# Editing a minibinder against the sigma 54 modulation protein

An arginine stands out on a strand of the bacterial sigma 54 modulation protein, also called S30EA ribosomal protein. It offers a binder a positive tip for a salt bridge, a long stem for packing and a backbone for hydrogen bonding. The starting design, a helical minibinder of 82 residues, uses all of these. Every structure here is modeled, and every verdict on binding is a prediction from those models, not a measurement.

Target sequence: MIIQVNTDKNIASNEELVGQIEAAVESNLRHFRDQITRVEVHFSDENSHKGGKPDKRCLMEARLEGRQPVAVTHLAGTVSEAVGGAAKKMKASLDSALGKLGKH

Starting binder: MSEEEKERRRRLLKGKKEGEKVLEKVKKGEATEEEIDKLAQFMARQNLTPYMFPVMAKGNLSDEEFVEAFLKILDKALEKLQ

That arginine is target Arg57, met by binder Met56, Leu61, Asp63 and Phe66. The binder's second helix runs along target Gln68 to Thr73 and presents acidic side chains to target Lys89. Its third helix covers target His42, Leu59 and Glu61. Each mutant is made from the current lead, initially the starting design, and compared with it.

## E33R+M56R

The calculation strongly disfavors E33R+M56R. In the current lead, binder Glu33 forms a salt bridge with target Lys89, while Met56 nestles among target Phe43, Ser44, Arg57 and Leu59. The mutant has no reliable placement, so its contacts are unknown. Repulsion is a plausible cause, since each new arginine would sit near a positive target residue.

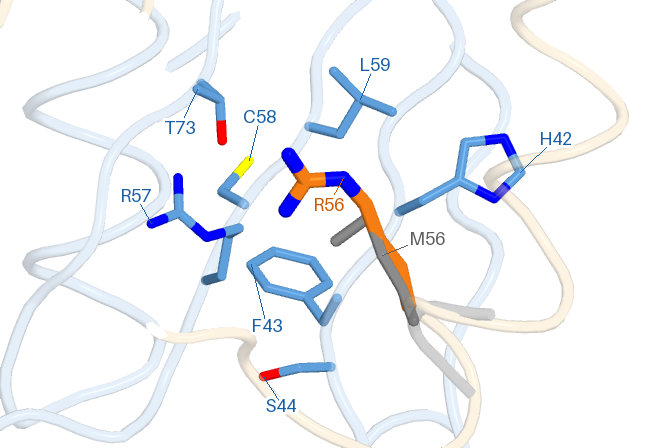
M56R overlaid on the current lead's pose, with the old side chain gray, the new one orange and target residues, including Arg57 and Leu59, blue. Here and below, any dashes link polar atoms that lie close in one sampled model; the description keeps to bonds found in a majority of the models.

## M56W+F66W

M56W+F66W is also strongly disfavored. Binder Met56 and Phe66 both lie against target Arg57, and Phe66 also touches target Thr73. With tryptophans there, the model finds no convincing complex. The larger rings may crowd the same stretch of strand.

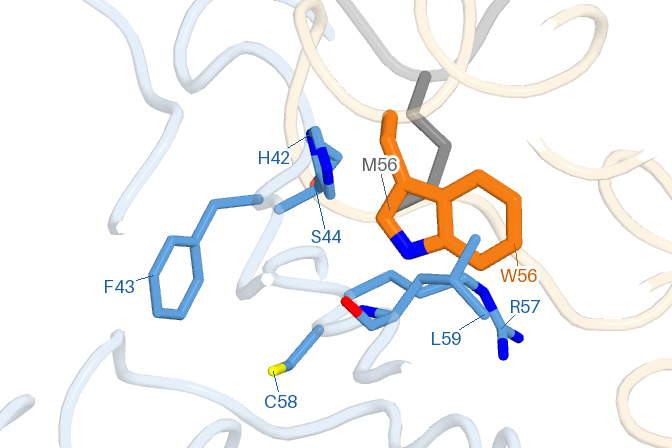
M56W overlaid on the current lead's pose, near target Phe43, Arg57 and Leu59.

## F53A+D63N

The calculation is indifferent to F53A+D63N. Binder Phe53 touches target His42 and Leu59; alanine keeps only His42, while binder Thr49 picks up Leu59. In the fourth helix, Asn63 replaces the salt bridge to target Arg57 with a hydrogen bond. Neither the ring nor the charge seems essential, but these edits are not kept.

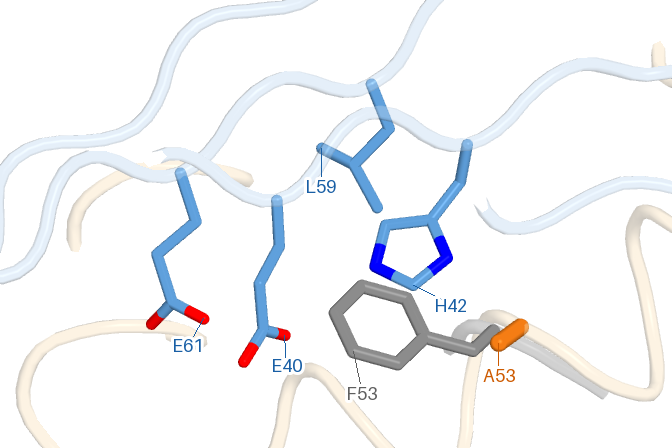
F53A beside target Glu40, His42, Leu59 and Glu61.

## A40S+L61Y

A40S+L61Y is disfavored by the calculation. Binder Ser40 rests on target Val72 as alanine does. In the loop, Tyr61 retains the backbone hydrogen bond to target Arg57 but loses leucine's packing with target Ser44 and Asp55. Binder Asp37 and Ala44 also let go of target Thr73 and Pro69, respectively, so the cost may be spread over both regions.

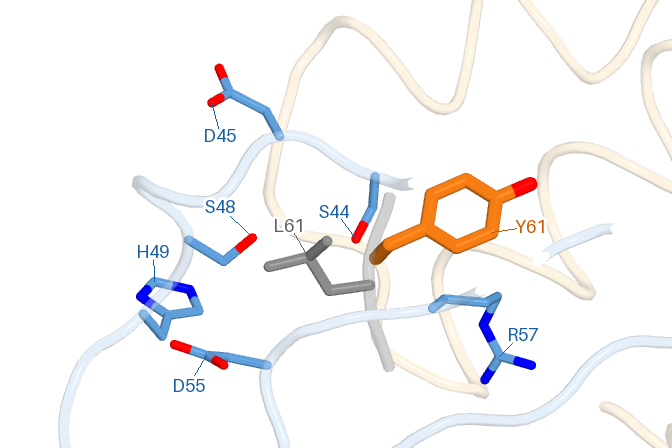
L61Y near target Ser44, Asp55 and Arg57.

## A44I+F66H

With A44I+F66H, the design is heavily disfavored. Binder Ala44 normally sits against target Pro69, and Phe66 against target Arg57 and Thr73. No trustworthy arrangement emerges for the mutant. Branched isoleucine may need too much room, or polar histidine may replace phenylalanine poorly.

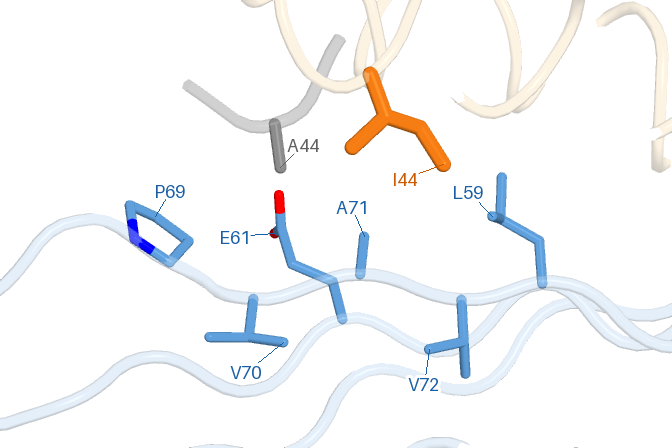
A44I with target Glu61, Pro69 and Val70.

## N60Q+F66W

The calculation disfavors N60Q+F66W. Binder Asn60 only grazes target Ser44 and Arg57, whereas the longer glutamine lies against target Glu46 and Asp55. Trp66 keeps phenylalanine's partners, target Arg57 and Thr73. These contacts do not explain the decline.

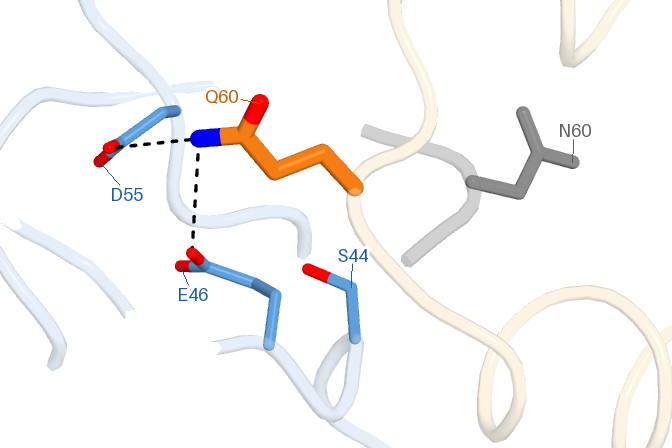
N60Q beside target Ser44, Glu46 and Asp55.

## F53L+M56E

F53L+M56E is disfavored as well. Binder Leu53 keeps target His42 but loses Leu59. Glu56 retains only target Leu59, giving up methionine's wider packing and its backbone hydrogen bond to target Asp45. Since a mutant with alanine at 53 holds level, the likelier cause is the charge replacing a well-packed methionine.

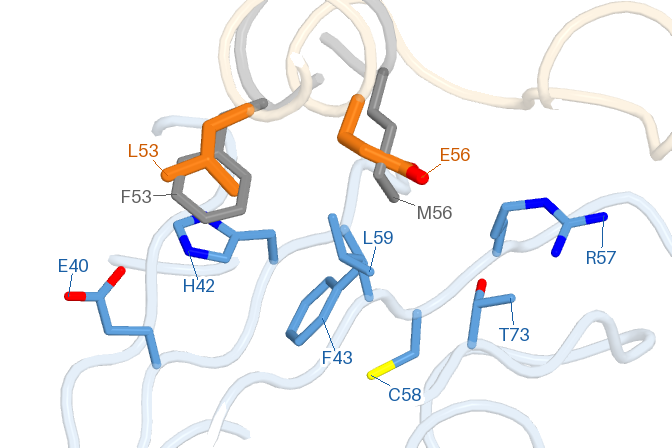
F53L+M56E among target His42, Phe43, Arg57 and Leu59.

## A40F+T49R

The pair A40F+T49R is disfavored by the calculation. Binder Phe40 reaches beyond alanine's partner, target Val72, to Leu59, Ala71 and Thr73. Arg49 trades threonine's hydrogen bond to target Glu61 for salt bridges with target Glu40 and Glu61. However, it also approaches positive target Arg63, and binder Ala44 loses target Pro69. Repulsion or a displaced helix may outweigh the added contacts.

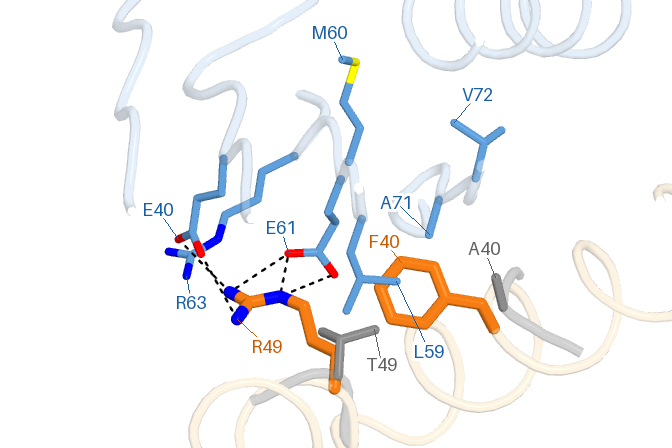
A40F+T49R with target Glu40, Glu61, Arg63 and Val72.

## T49V+S62Y

T49V+S62Y leaves the prediction about level. Binder Val49 resembles threonine in shape but lacks its hydroxyl, so it packs with target Leu59 and Glu61 without the hydrogen bond. Tyr62 reaches target Asp55 and Leu75, where serine merely skims Arg57. New packing may offset the lost bond, and the current lead stays.

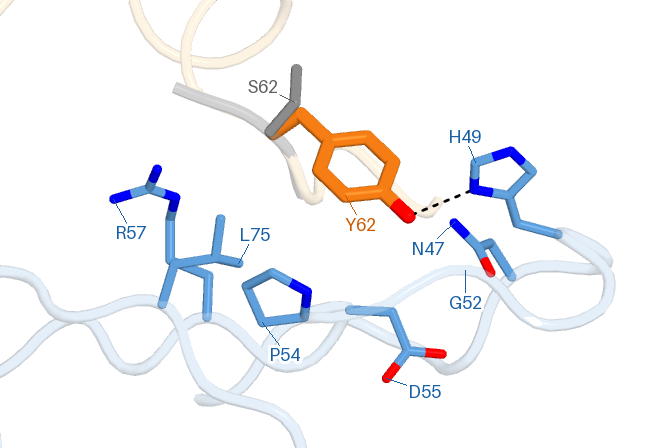
S62Y near target Asp55, Arg57 and Leu75.

## F53D+L61F

F53D+L61F is neither favored nor disfavored. Binder Asp53 leaves target Leu59 but touches Asn6 and adds a hydrogen bond to His42. Phe61 exchanges leucine's packing for contact with target Arg57 and gains a backbone bond with target Asp55. Neither edit is kept, though position 53 appears to accept a polar group.

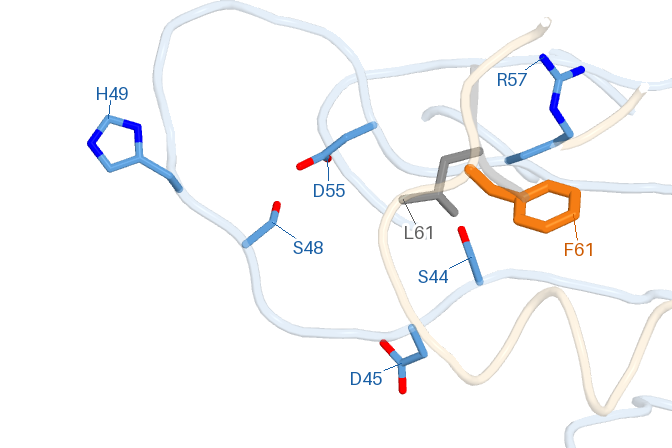
L61F alongside target Ser44, Asp55 and Arg57.

## T49N+K58L

The calculation disfavors T49N+K58L. Binder Asn49 loses threonine's hold on target Glu61 and finds no lasting replacement, while position 58 stays on the fringe with either side chain. Binder Met52 also slips off target Leu59, and Met56 off target Arg57, suggesting that the third helix is less well seated.

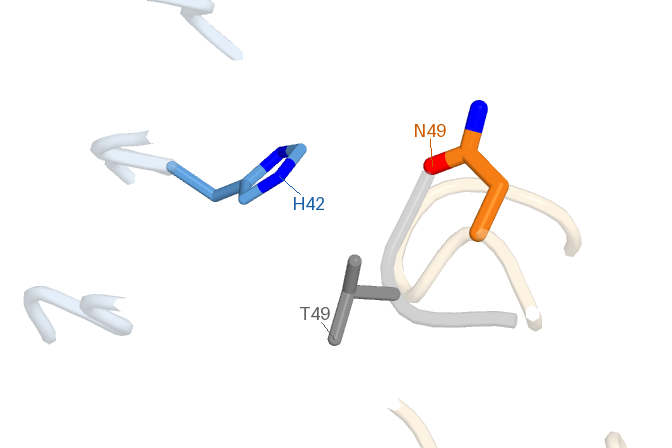
T49N near target His42, with the current lead overlaid on the mutant's pose.

## E33Y+N60G

E33Y+N60G makes little difference to the calculation. Binder Tyr33 leans on target Lys89 in place of the salt bridge, and Gly60, like asparagine, hardly meets the target. A ring against lysine's carbon chain may partly substitute for charge pairing. The starting design remains the current lead.

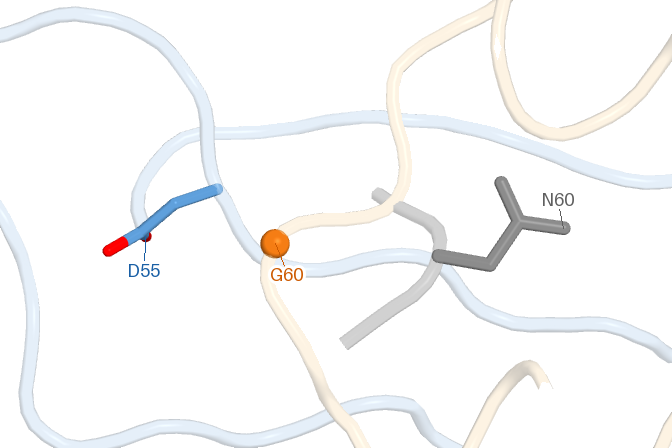
N60G near target Asp55, with the current lead overlaid on the mutant's pose.

## I36M+F53S

I36M+F53S is favored by the calculation and becomes the current lead. Binder Ser53 gives up target Leu59 but hydrogen-bonds to His42 while still packing against it. Met36, like isoleucine, only brushes target Arg57 and Thr73.

Along the second helix, binder Asp37, Ala40 and Ala44 gain packing with target Val72, Thr73 and Glu61, respectively. Removing the ring may let the binder settle closer. Yet the mutants with alanine or aspartate at 53 only hold level, so small size or hydrogen bonding alone is an incomplete explanation, and Met36 may contribute.

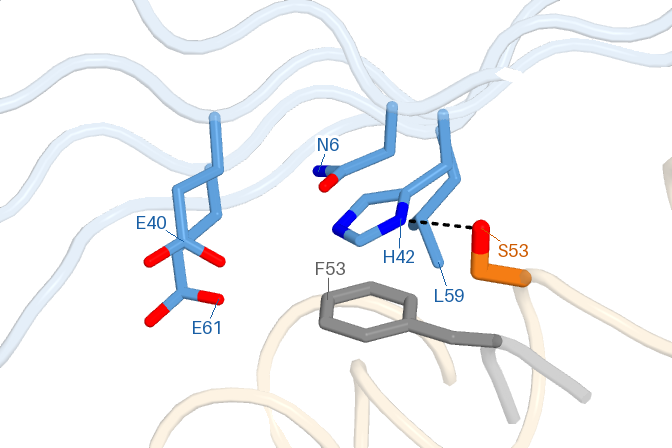
F53S facing target Asn6, His42 and Leu59.

## D37N+A57I

The calculation favors D37N+A57I, and both edits join the current lead. Binder Asn37 gives up the salt bridge to target Lys89 but keeps its packing with Val72 and its hydrogen bond to the Thr73 backbone. Where binder Ala57 touches target Asp8, isoleucine lies against Asn6 and Thr7 and makes a backbone hydrogen bond to Ser44.

Binder Asn60 now bonds to the backbone of target Glu46 and touches Lys56. The benefit plausibly comes from this better engaged helix end and loop, though neither edit is tested alone.

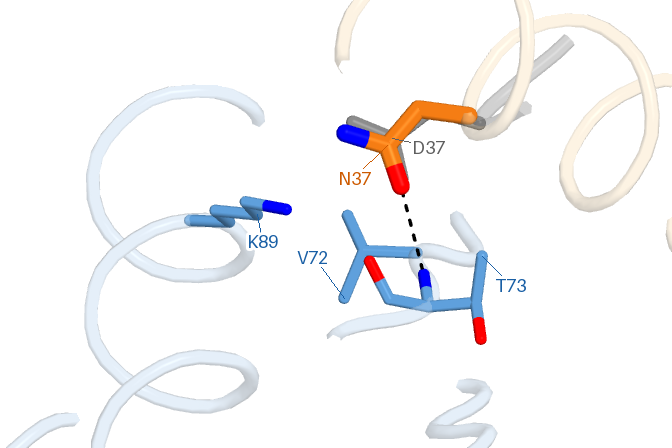
D37N beside target Val72, Thr73 and Lys89.

## Q41Y+N60D

Q41Y+N60D is strongly disfavored. Binder Gln41 hydrogen-bonds to the backbone of target Pro69 and Ala71; tyrosine preserves only the packing with Val70. Asp60 gains a salt bridge to target Lys56, but loses the bond to Glu46 and sits near negative Asp55. Both edits remove amides that grip the target's backbone, a likely source of the loss.

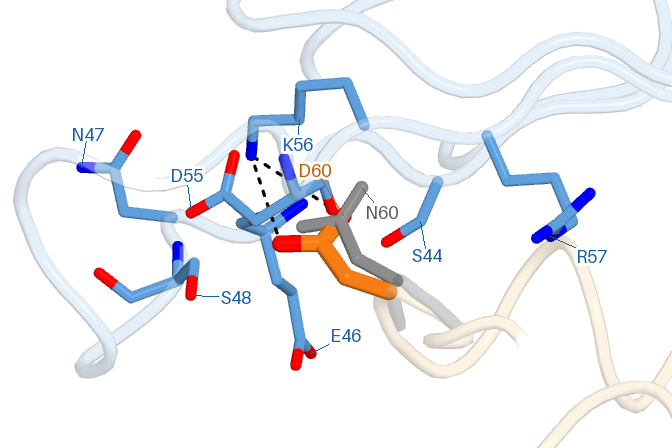
N60D among target Glu46, Asp55 and Lys56.

## M43E+R45P

The calculation heavily disfavors M43E+R45P. In the current lead, binder Met43 lightly touches target Leu59, and Arg45 lies along target Gln68. The mutant cannot be placed with confidence. Proline lacks the backbone hydrogen a helix needs and may distort the second helix, while glutamate would bring charge near a nonpolar residue.

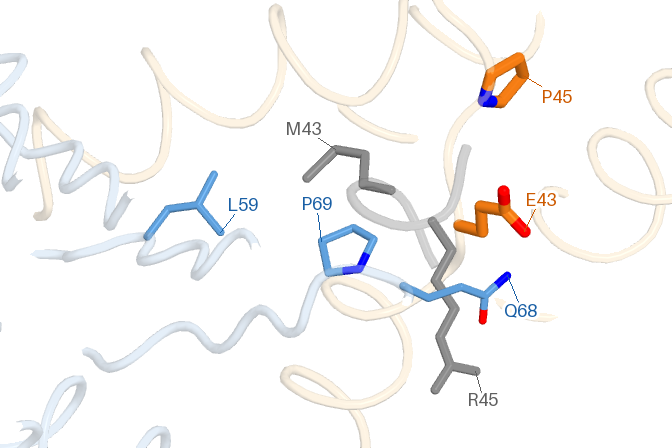
M43E+R45P overlaid on the current lead's pose, near target Leu59, Gln68 and Pro69.

## M36Q+N60Y

M36Q+N60Y is disfavored by a wide margin. The model yields no dependable complex, so the reasons are tentative. Tyrosine may be unable to reproduce binder Asn60's bond to target Glu46 or its fit against Asp55 and Lys56. Met36 scarcely reaches the target, so glutamine might instead disturb the binder's own packing.

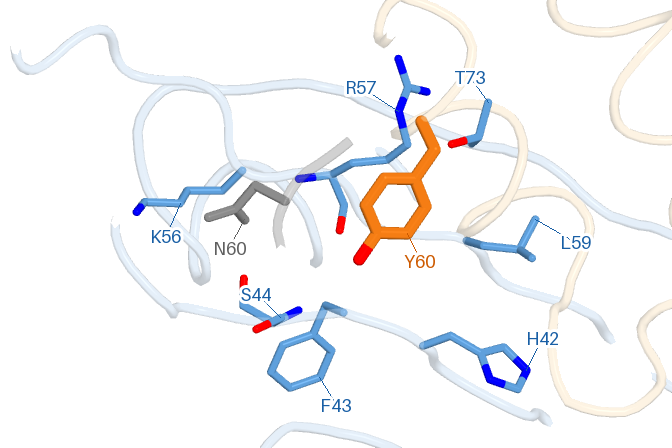
N60Y overlaid on the current lead's pose, near target Ser44, Lys56 and Arg57.

## E33N+S53G

The calculation strongly disfavors E33N+S53G. Binder Asn33 loses the salt bridge to target Lys89, and Gly53 loses the hydrogen bond and most contact with target His42. Binder Ile57 also releases target Asn6 and Ser44, and Asn60 releases target Lys56. Flexible glycine may loosen the third helix, adding to the direct losses.

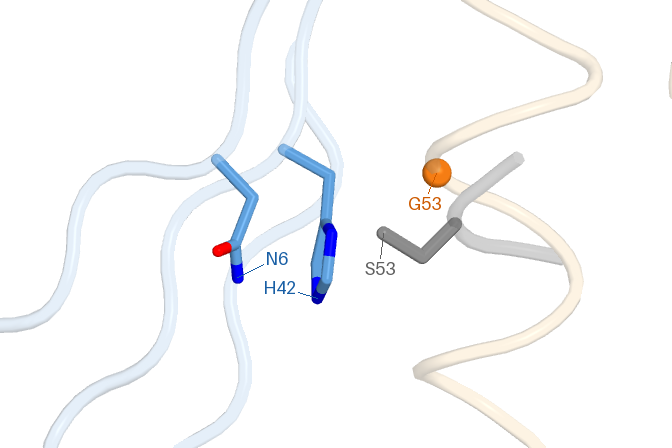
S53G beside target Asn6 and His42.

## The final design

The best design carries I36M+D37N+F53S+A57I, and the calculation strongly favors it over the start. Its interface is predicted with confidence.

Final binder: MSEEEKERRRRLLKGKKEGEKVLEKVKKGEATEEEMNKLAQFMARQNLTPYMSPVMIKGNLSDEEFVEAFLKILDKALEKLQ

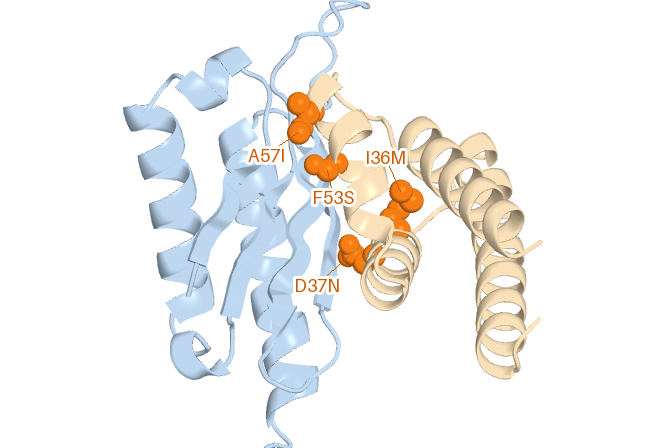
The whole final complex, with the target pale blue, the binder pale orange and side chains that differ from the start as orange spheres.

## What this target wants from a binder

Along the binder's second helix, the predictions favor amides that bond to the target's backbone: Asn37 to Thr73, and Gln41 to Pro69 and Ala71. Alanines at binder positions 40 and 44 fit close against the same stretch. Binder Glu33 pairs with target Lys89, although a mutant with tyrosine there holds level.

In the third helix, they favor Thr49 at target Glu61, with valine apparently tolerated, and flexible, nonpolar Met52 and Met56 over target Leu59. Binder position 53 accepts several side chains, with serine bonding to target His42 in the best design, while Ile57 covers target Asn6 and Thr7. Binder Asn60 holds the backbone of target Glu46. Around target Arg57, the binder supplies a backbone bond from Leu61, a polar partner at 63 and a phenylalanine ring at 66.

The predictions disfavor mutants with charge or a large ring at binder position 56, bulk at 40 or 44, arginine near the target's positive residues, proline at 45, glycine at 53, or loss of the backbone-binding amides. Because the edits come in pairs, each preference for a single position remains an inference.